Scientist: Our target is a DksA/TraR C4-type zinc finger domain protein from Candidatus Yanofskybacteria, and the binder is a 63-residue minibinder.

The target sequence is MDKEELKKLLENLNNRVKEIDNELASIATENPLVRGDFNVRVEDVGQSQEDAAQEAGELDRQQALVNTLETERKDVITTINKIKSGEYGRCEKCSTDINPARLRAMPAALFCIGCAKKTRF

The starting design is PSRRERALDMIDEVHNLVNEGKNEKARKLVEKATRFVRRLPDEFDRRMLLRELAGIQDIIEEQ

Where does it sit?

Colleague: On a mostly helical surface. Binder helix 1 lies against target Ala101, Ile113 and Lys117, while helix 3 reaches target Thr68, Glu72, Arg102 and Phe121. All structures and outcomes here are computed, so each verdict comes from a prediction rather than an assay.

Scientist: If we swap in M48R, does the binder hold onto the target any differently?

Colleague: Not really; the predicted hold is about the same. Binder Met48, on helix 3, rests against target Glu72 and Phe121. Arginine keeps Phe121, trades Glu72 for Thr68 and forms a salt bridge with target Asp75. The new charge pair brings no net gain, so methionine stays.

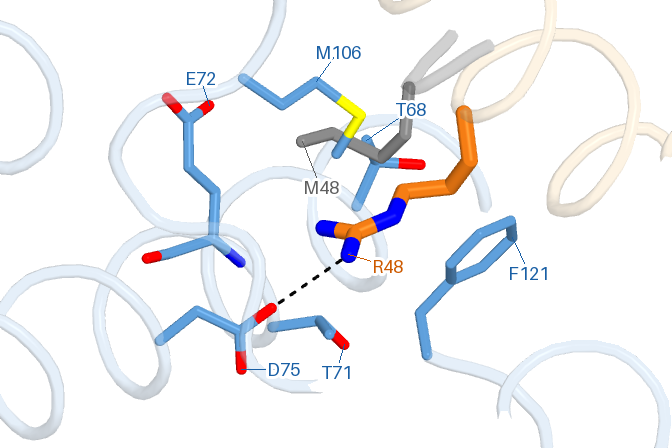
M48R is shown with the old side chain gray, the new one orange and target residues, including Glu72, Asp75 and Phe121, blue. Only one of the repeated predictions is pictured each time, with dashes for its possible hydrogen bonds; the text follows the consensus of the predictions, so the two can differ.

Scientist: So if I introduce R51N and I56V, does binding go down?

Colleague: No, it is predicted to hold steady. On helix 3, binder Arg51 pairs with target Glu72 but sits near the target's positive Arg16. Asparagine gives up both attraction and repulsion, which may cancel. Binder Val56 meets target Ala105, which isoleucine only grazes. Neither mutation is kept.

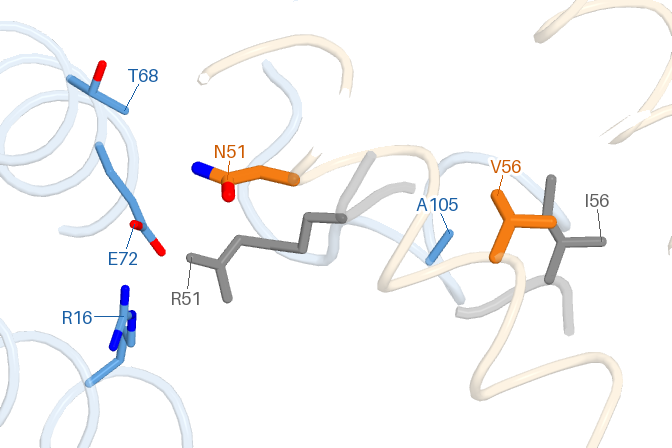
R51N and I56V appear with target Arg16, Glu72 and Ala105.

Scientist: Tell me whether L8Y with G55A affects how the binder binds.

Colleague: It seems to: predicted binding improves. On helix 1, binder Tyr8 keeps leucine's contacts with target Ala116 and Lys117 and exchanges Phe121 for Ile113. On helix 3, binder Ala55 sets a methyl group against target Ala105, which glycine hardly reaches. Alanine also generally stabilizes helices, but neither mutation can be credited alone. Both enter the working design.

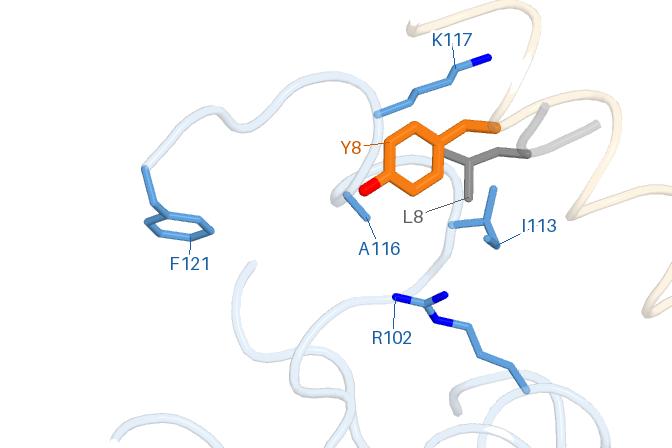
L8Y is drawn beside target Ile113, Ala116, Lys117 and Phe121.

Scientist: Predict the outcome of Y8Q, N16Y and E52D on complex formation.

Colleague: It is predicted to be strongly disfavored, with no reliable placement of the binder. In the working design, Tyr8 covers target Ile113, Ala116 and Lys117, binder Asn16 hydrogen-bonds to target Asn99, and binder Glu52 forms a salt bridge with target Arg102 while touching Met106. The shorter aspartate might not reach Arg102, though any of the three mutations could be responsible. All are dropped.

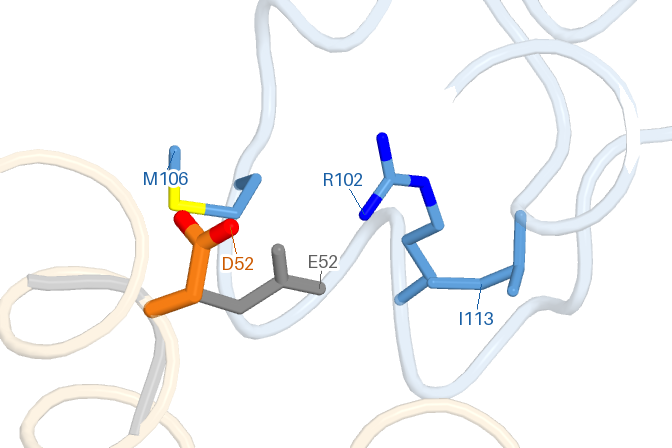
E52D is laid onto the earlier design's pose, near target Arg102, Met106 and Ile113.

Scientist: Is binding lower or higher after H15Y?

Colleague: Higher, by prediction. Binder His15, on helix 1, touches target Ala101 and Arg102. Tyrosine keeps both and extends to Ala105 and Ile113, so its larger ring probably covers this largely nonpolar patch more fully. As the only mutation this round, it earns the credit and joins the working design.

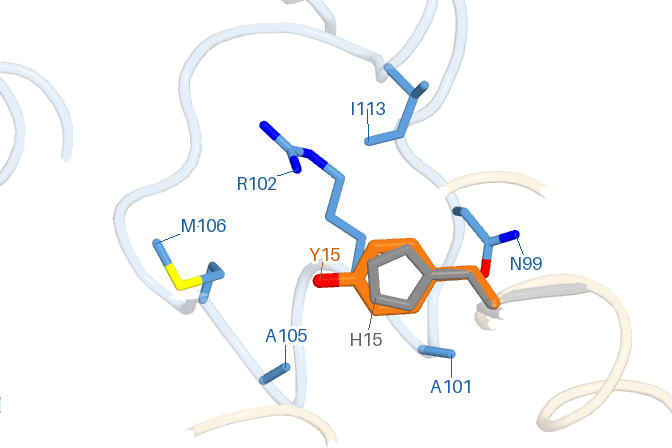
H15Y sits among target Ala101, Arg102, Ala105 and Ile113.

Scientist: How does a variant with R4W, F44H and R47S fare against the working design?

Colleague: It is predicted to fare worse. Binder Arg4, early in helix 1, hydrogen-bonds to the target backbone at Ala116, Lys117 and Thr119; tryptophan retains only the Lys117 bond. On helix 3, binder Phe44 lies against target Asn67, Thr68, Thr71 and Phe121, whereas histidine just bonds to the Phe121 backbone. Binder Ser47 trades arginine's contact with target Leu65 for a hydrogen bond to Thr68. The lost packing and backbone bonds plausibly outweigh the gains, and nothing carries forward.

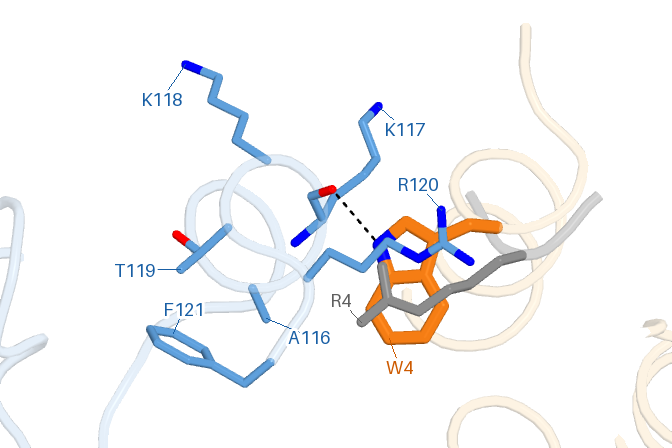
R4W is shown beside the target stretch from Ala116 to Phe121.

Scientist: With Y8L, Y15R and R47K, does the binder hold on any differently?

Colleague: Yes, its predicted hold is far weaker, and no trustworthy pose emerges. The mutations replace binder Tyr8 at target Ala116 and Lys117, binder Arg47 at target Leu65, and binder Tyr15 beside target Arg102. An arginine at 15 could repel Arg102 while giving up the ring's packing, but that is an inference. The working design stands.

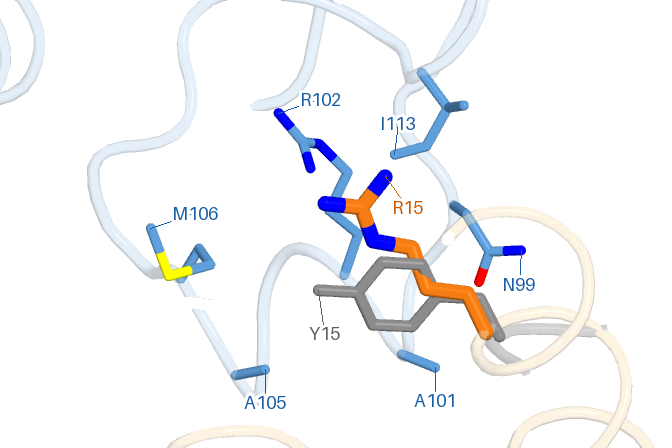
Y15R is laid onto the earlier design's pose, with target Ala101, Arg102, Ala105 and Ile113.

Scientist: If I introduce R4N, Y15L and E43K, does binding go down?

Colleague: Yes, it is predicted to drop. Binder Asn4 loses arginine's backbone hydrogen bonds, and binder Leu15 keeps target Ala101, Arg102 and Ile113 but misses Ala105. On helix 3, binder Lys43 leaves glutamate's contacts with target Arg61 and Ala64 for a salt bridge to Asp60. Shorter reach at 4 and 15 may explain the decline. None is kept.

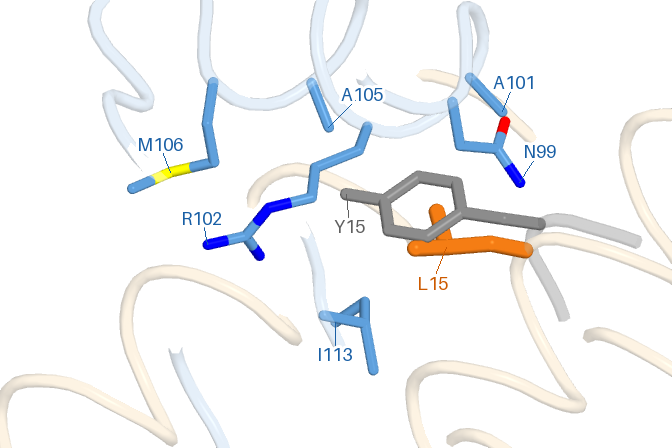
Y15L appears with target Ala101, Arg102, Ala105 and Ile113.

Scientist: Tell me whether M48R affects binding in the current working design.

Colleague: It doesn't appear to in the prediction. Binder Met48 now leans on target Thr68, while arginine only brushes Thr68 and Phe121. Matching outcomes in two backgrounds suggest that little depends on methionine here, though it remains in place.

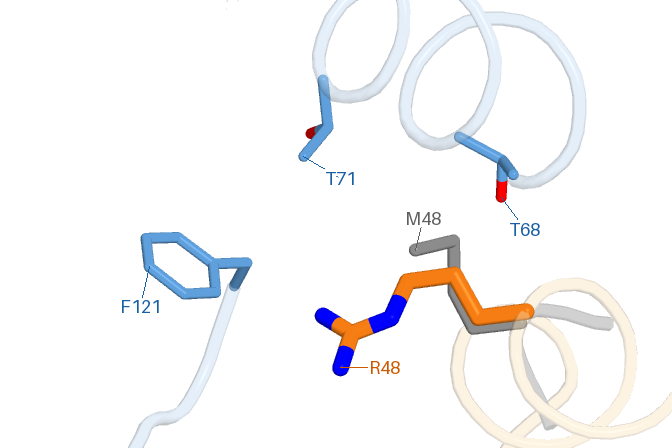
M48R is drawn near target Thr68, Thr71 and Phe121.

Scientist: What do you predict for complex formation with Y8L, N19M and R47I?

Colleague: It is predicted to be favored. On helix 1, binder Met19 exchanges asparagine's hydrogen bond to target Asn99 for packing against Pro100 and Ala101. Binder Ile47 contacts target Ala64, Leu65 and Thr68, where arginine meets only Leu65. Binder Leu8 keeps target Lys117 and shifts from Ala116 to Ile113. Hydrophobic side chains plausibly suit these largely nonpolar surfaces, although their separate contributions are unknown. All three carry forward.

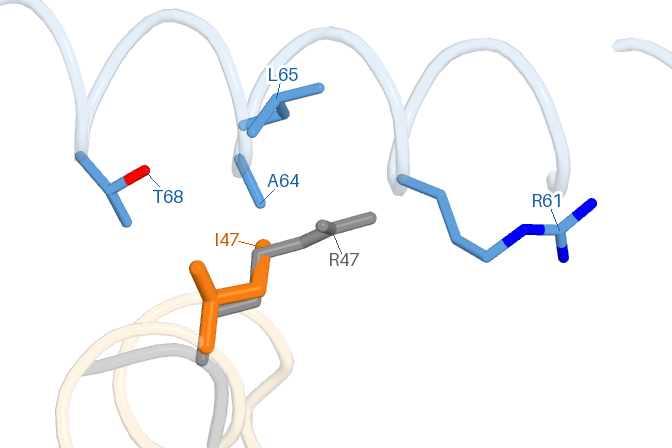
R47I is shown with target Arg61, Ala64, Leu65 and Thr68.

Scientist: Is binding lower or higher after Y15S and E20A?

Colleague: Lower, as modelled. Binder Tyr15 covers target Ala101, Arg102 and Ala105, whereas the small serine only skims Asn99, Ala101 and Arg102. Binder position 20 makes no lasting target contact with either side chain, so the missing ring is the likelier cause. Both mutations are discarded.

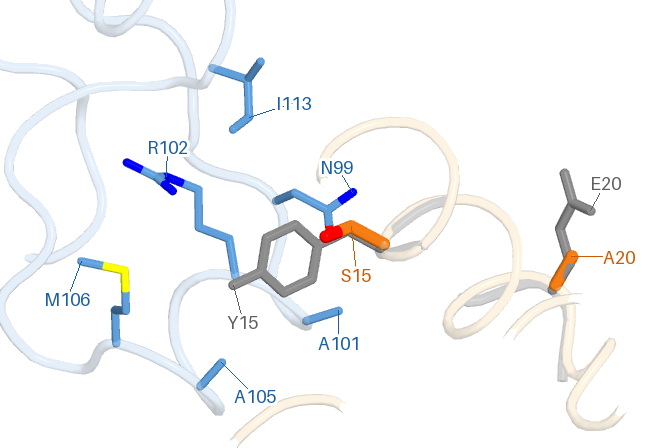
Y15S and E20A appear with target Asn99, Ala101, Arg102 and Ala105.

Scientist: How does a variant with D45E, I47E and E52R fare?

Colleague: Far worse in the prediction, with no dependable pose to inspect. Binder Arg52 would put a positive charge where glutamate pairs with target Arg102, and binder Glu47 would bring charge to the nonpolar target Ala64 and Leu65. Either could hurt. Binder Asp45 has no consistent target contact to lose. The working design is unchanged.

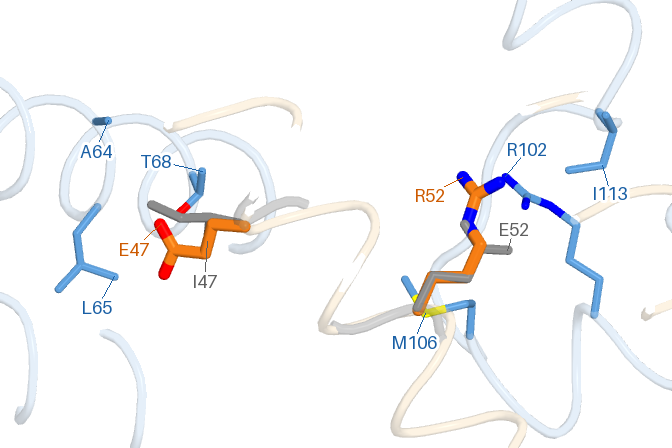
E52R and I47E are laid onto the earlier design's pose, near target Ala64, Leu65, Arg102 and Met106.

Scientist: If we swap in D45N and E52K, does the hold change?

Colleague: Yes, the predicted hold falls sharply, and the binder's placement is again uncertain. Binder Ile47 is intact this time, which points toward the charge reversal facing target Arg102. Still, binder position 45 changes too, so the effect of losing Glu52 is not isolated. Neither mutation is kept.

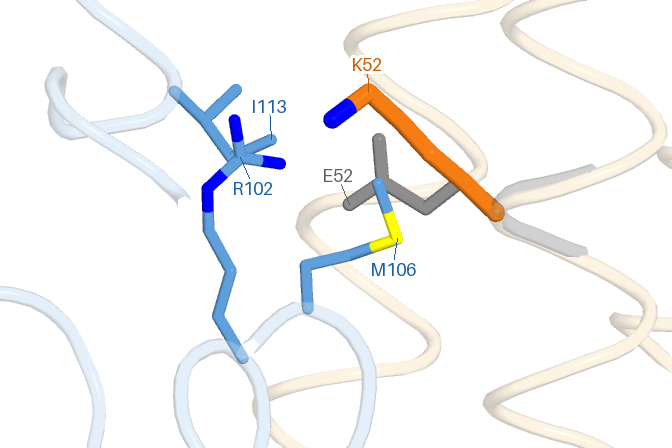
E52K is laid onto the earlier design's pose, beside target Arg102, Met106 and Ile113.

Scientist: So with R4K, R51M and I59L, does binding go down?

Colleague: No, it is expected to stay level. Binder Lys4 loses the backbone hydrogen bonds but touches target Phe121. Binder Met51 gives up the bridge to target Glu72 and the like charge near Arg16. Late in helix 3, binder Leu59 keeps target Arg104 but loses Ala101 and Ala105. Binder Leu8 and Asp45 gain contact with target Phe121, yet the contacts don't fully explain why the losses are tolerated. The variant is not adopted.

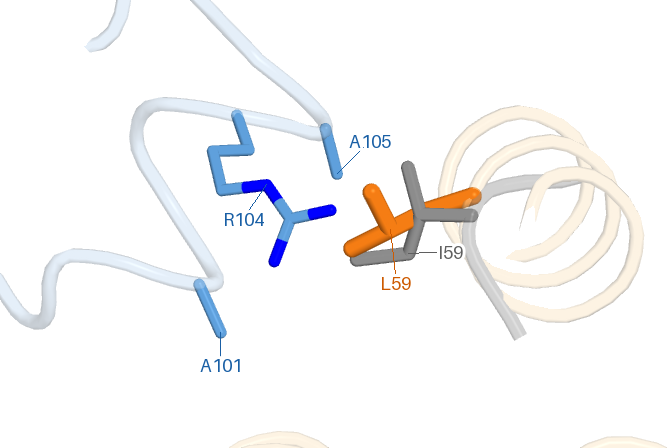
I59L is drawn with target Ala101, Arg104 and Ala105.

Scientist: Tell me whether D9S affects binding.

Colleague: It doesn't appear to; computed binding is similar. On helix 1, binder Asp9 forms a salt bridge with target Lys117, and serine hydrogen-bonds to the same lysine. A neutral polar partner may be enough, but the working design retains aspartate.

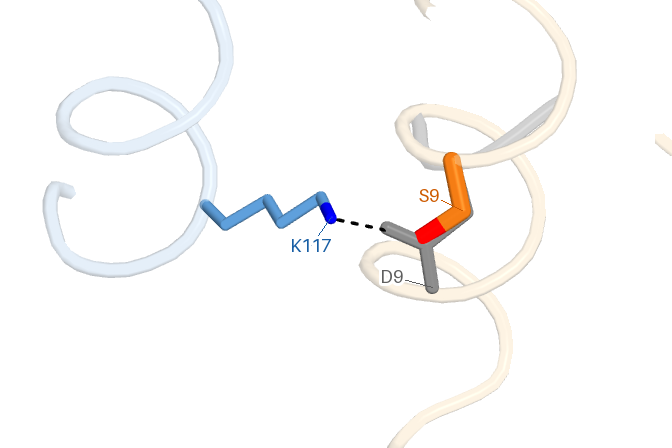
D9S is shown next to target Lys117.

Scientist: Predict the outcome of E5N and N16H on complex formation.

Colleague: They are predicted to leave it essentially unaffected. On helix 1, binder Asn5 rests against target Lys117 as glutamate does, and binder His16, like asparagine, scarcely meets target Asn99. Neither carries forward.

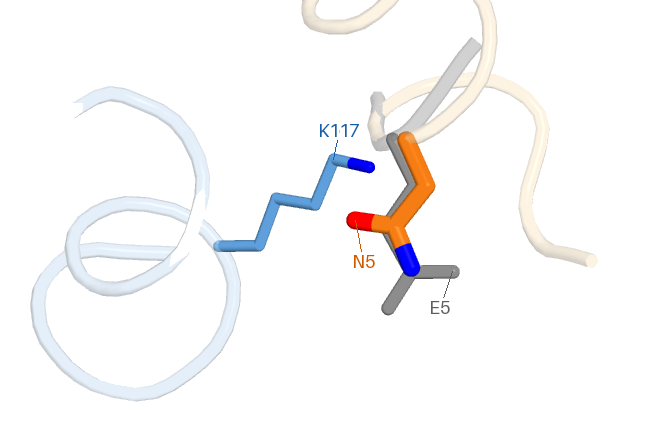
E5N appears beside target Lys117.

Scientist: Which design comes out best overall?

Colleague: The one carrying H15Y, N19M, R47I and G55A, with binder position 8 back at leucine. It is predicted to bind far better than the start, through a confidently modelled interface.

Its sequence is PSRRERALDMIDEVYNLVMEGKNEKARKLVEKATRFVRRLPDEFDRIMLLRELAAIQDIIEEQ

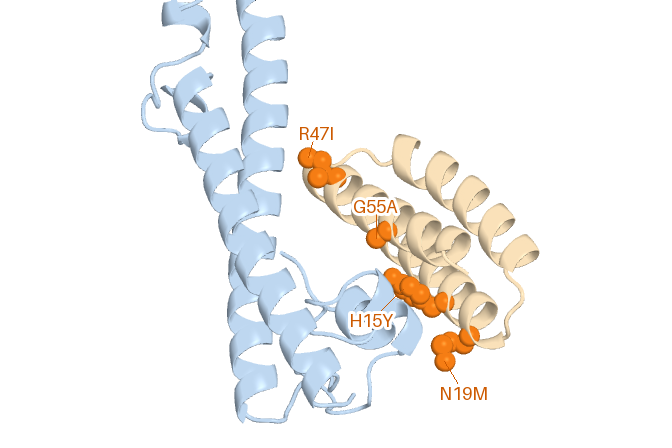
The whole final complex shows the target in pale blue and the binder in pale orange, with side chains that differ from the start as orange spheres.

Scientist: What does this target want from a binder?

Colleague: The predictions favor nonpolar coverage around a well-placed salt bridge. The clearest preference is tyrosine at binder position 15, over target Ala101, Arg102 and Ala105. Binder Met19 at target Pro100, binder Ile47 at target Leu65 and binder Ala55 at target Ala105 fit the same theme, though each arrives with other mutations. Binder Glu52 looks worth preserving opposite target Arg102, as does binder Phe44 against target Thr68 and Phe121. Position 4 seems to suit a long, positive side chain, either arginine or lysine.

Binder positions 5, 9, 16, 48, 51, 56 and 59 each tolerate some change, and position 8 accepts leucine or tyrosine. Judging from combined mutations, the predictions disfavor shortening Glu52 or reversing its charge, replacing Tyr15 with something smaller or positive, and placing an acid at 47.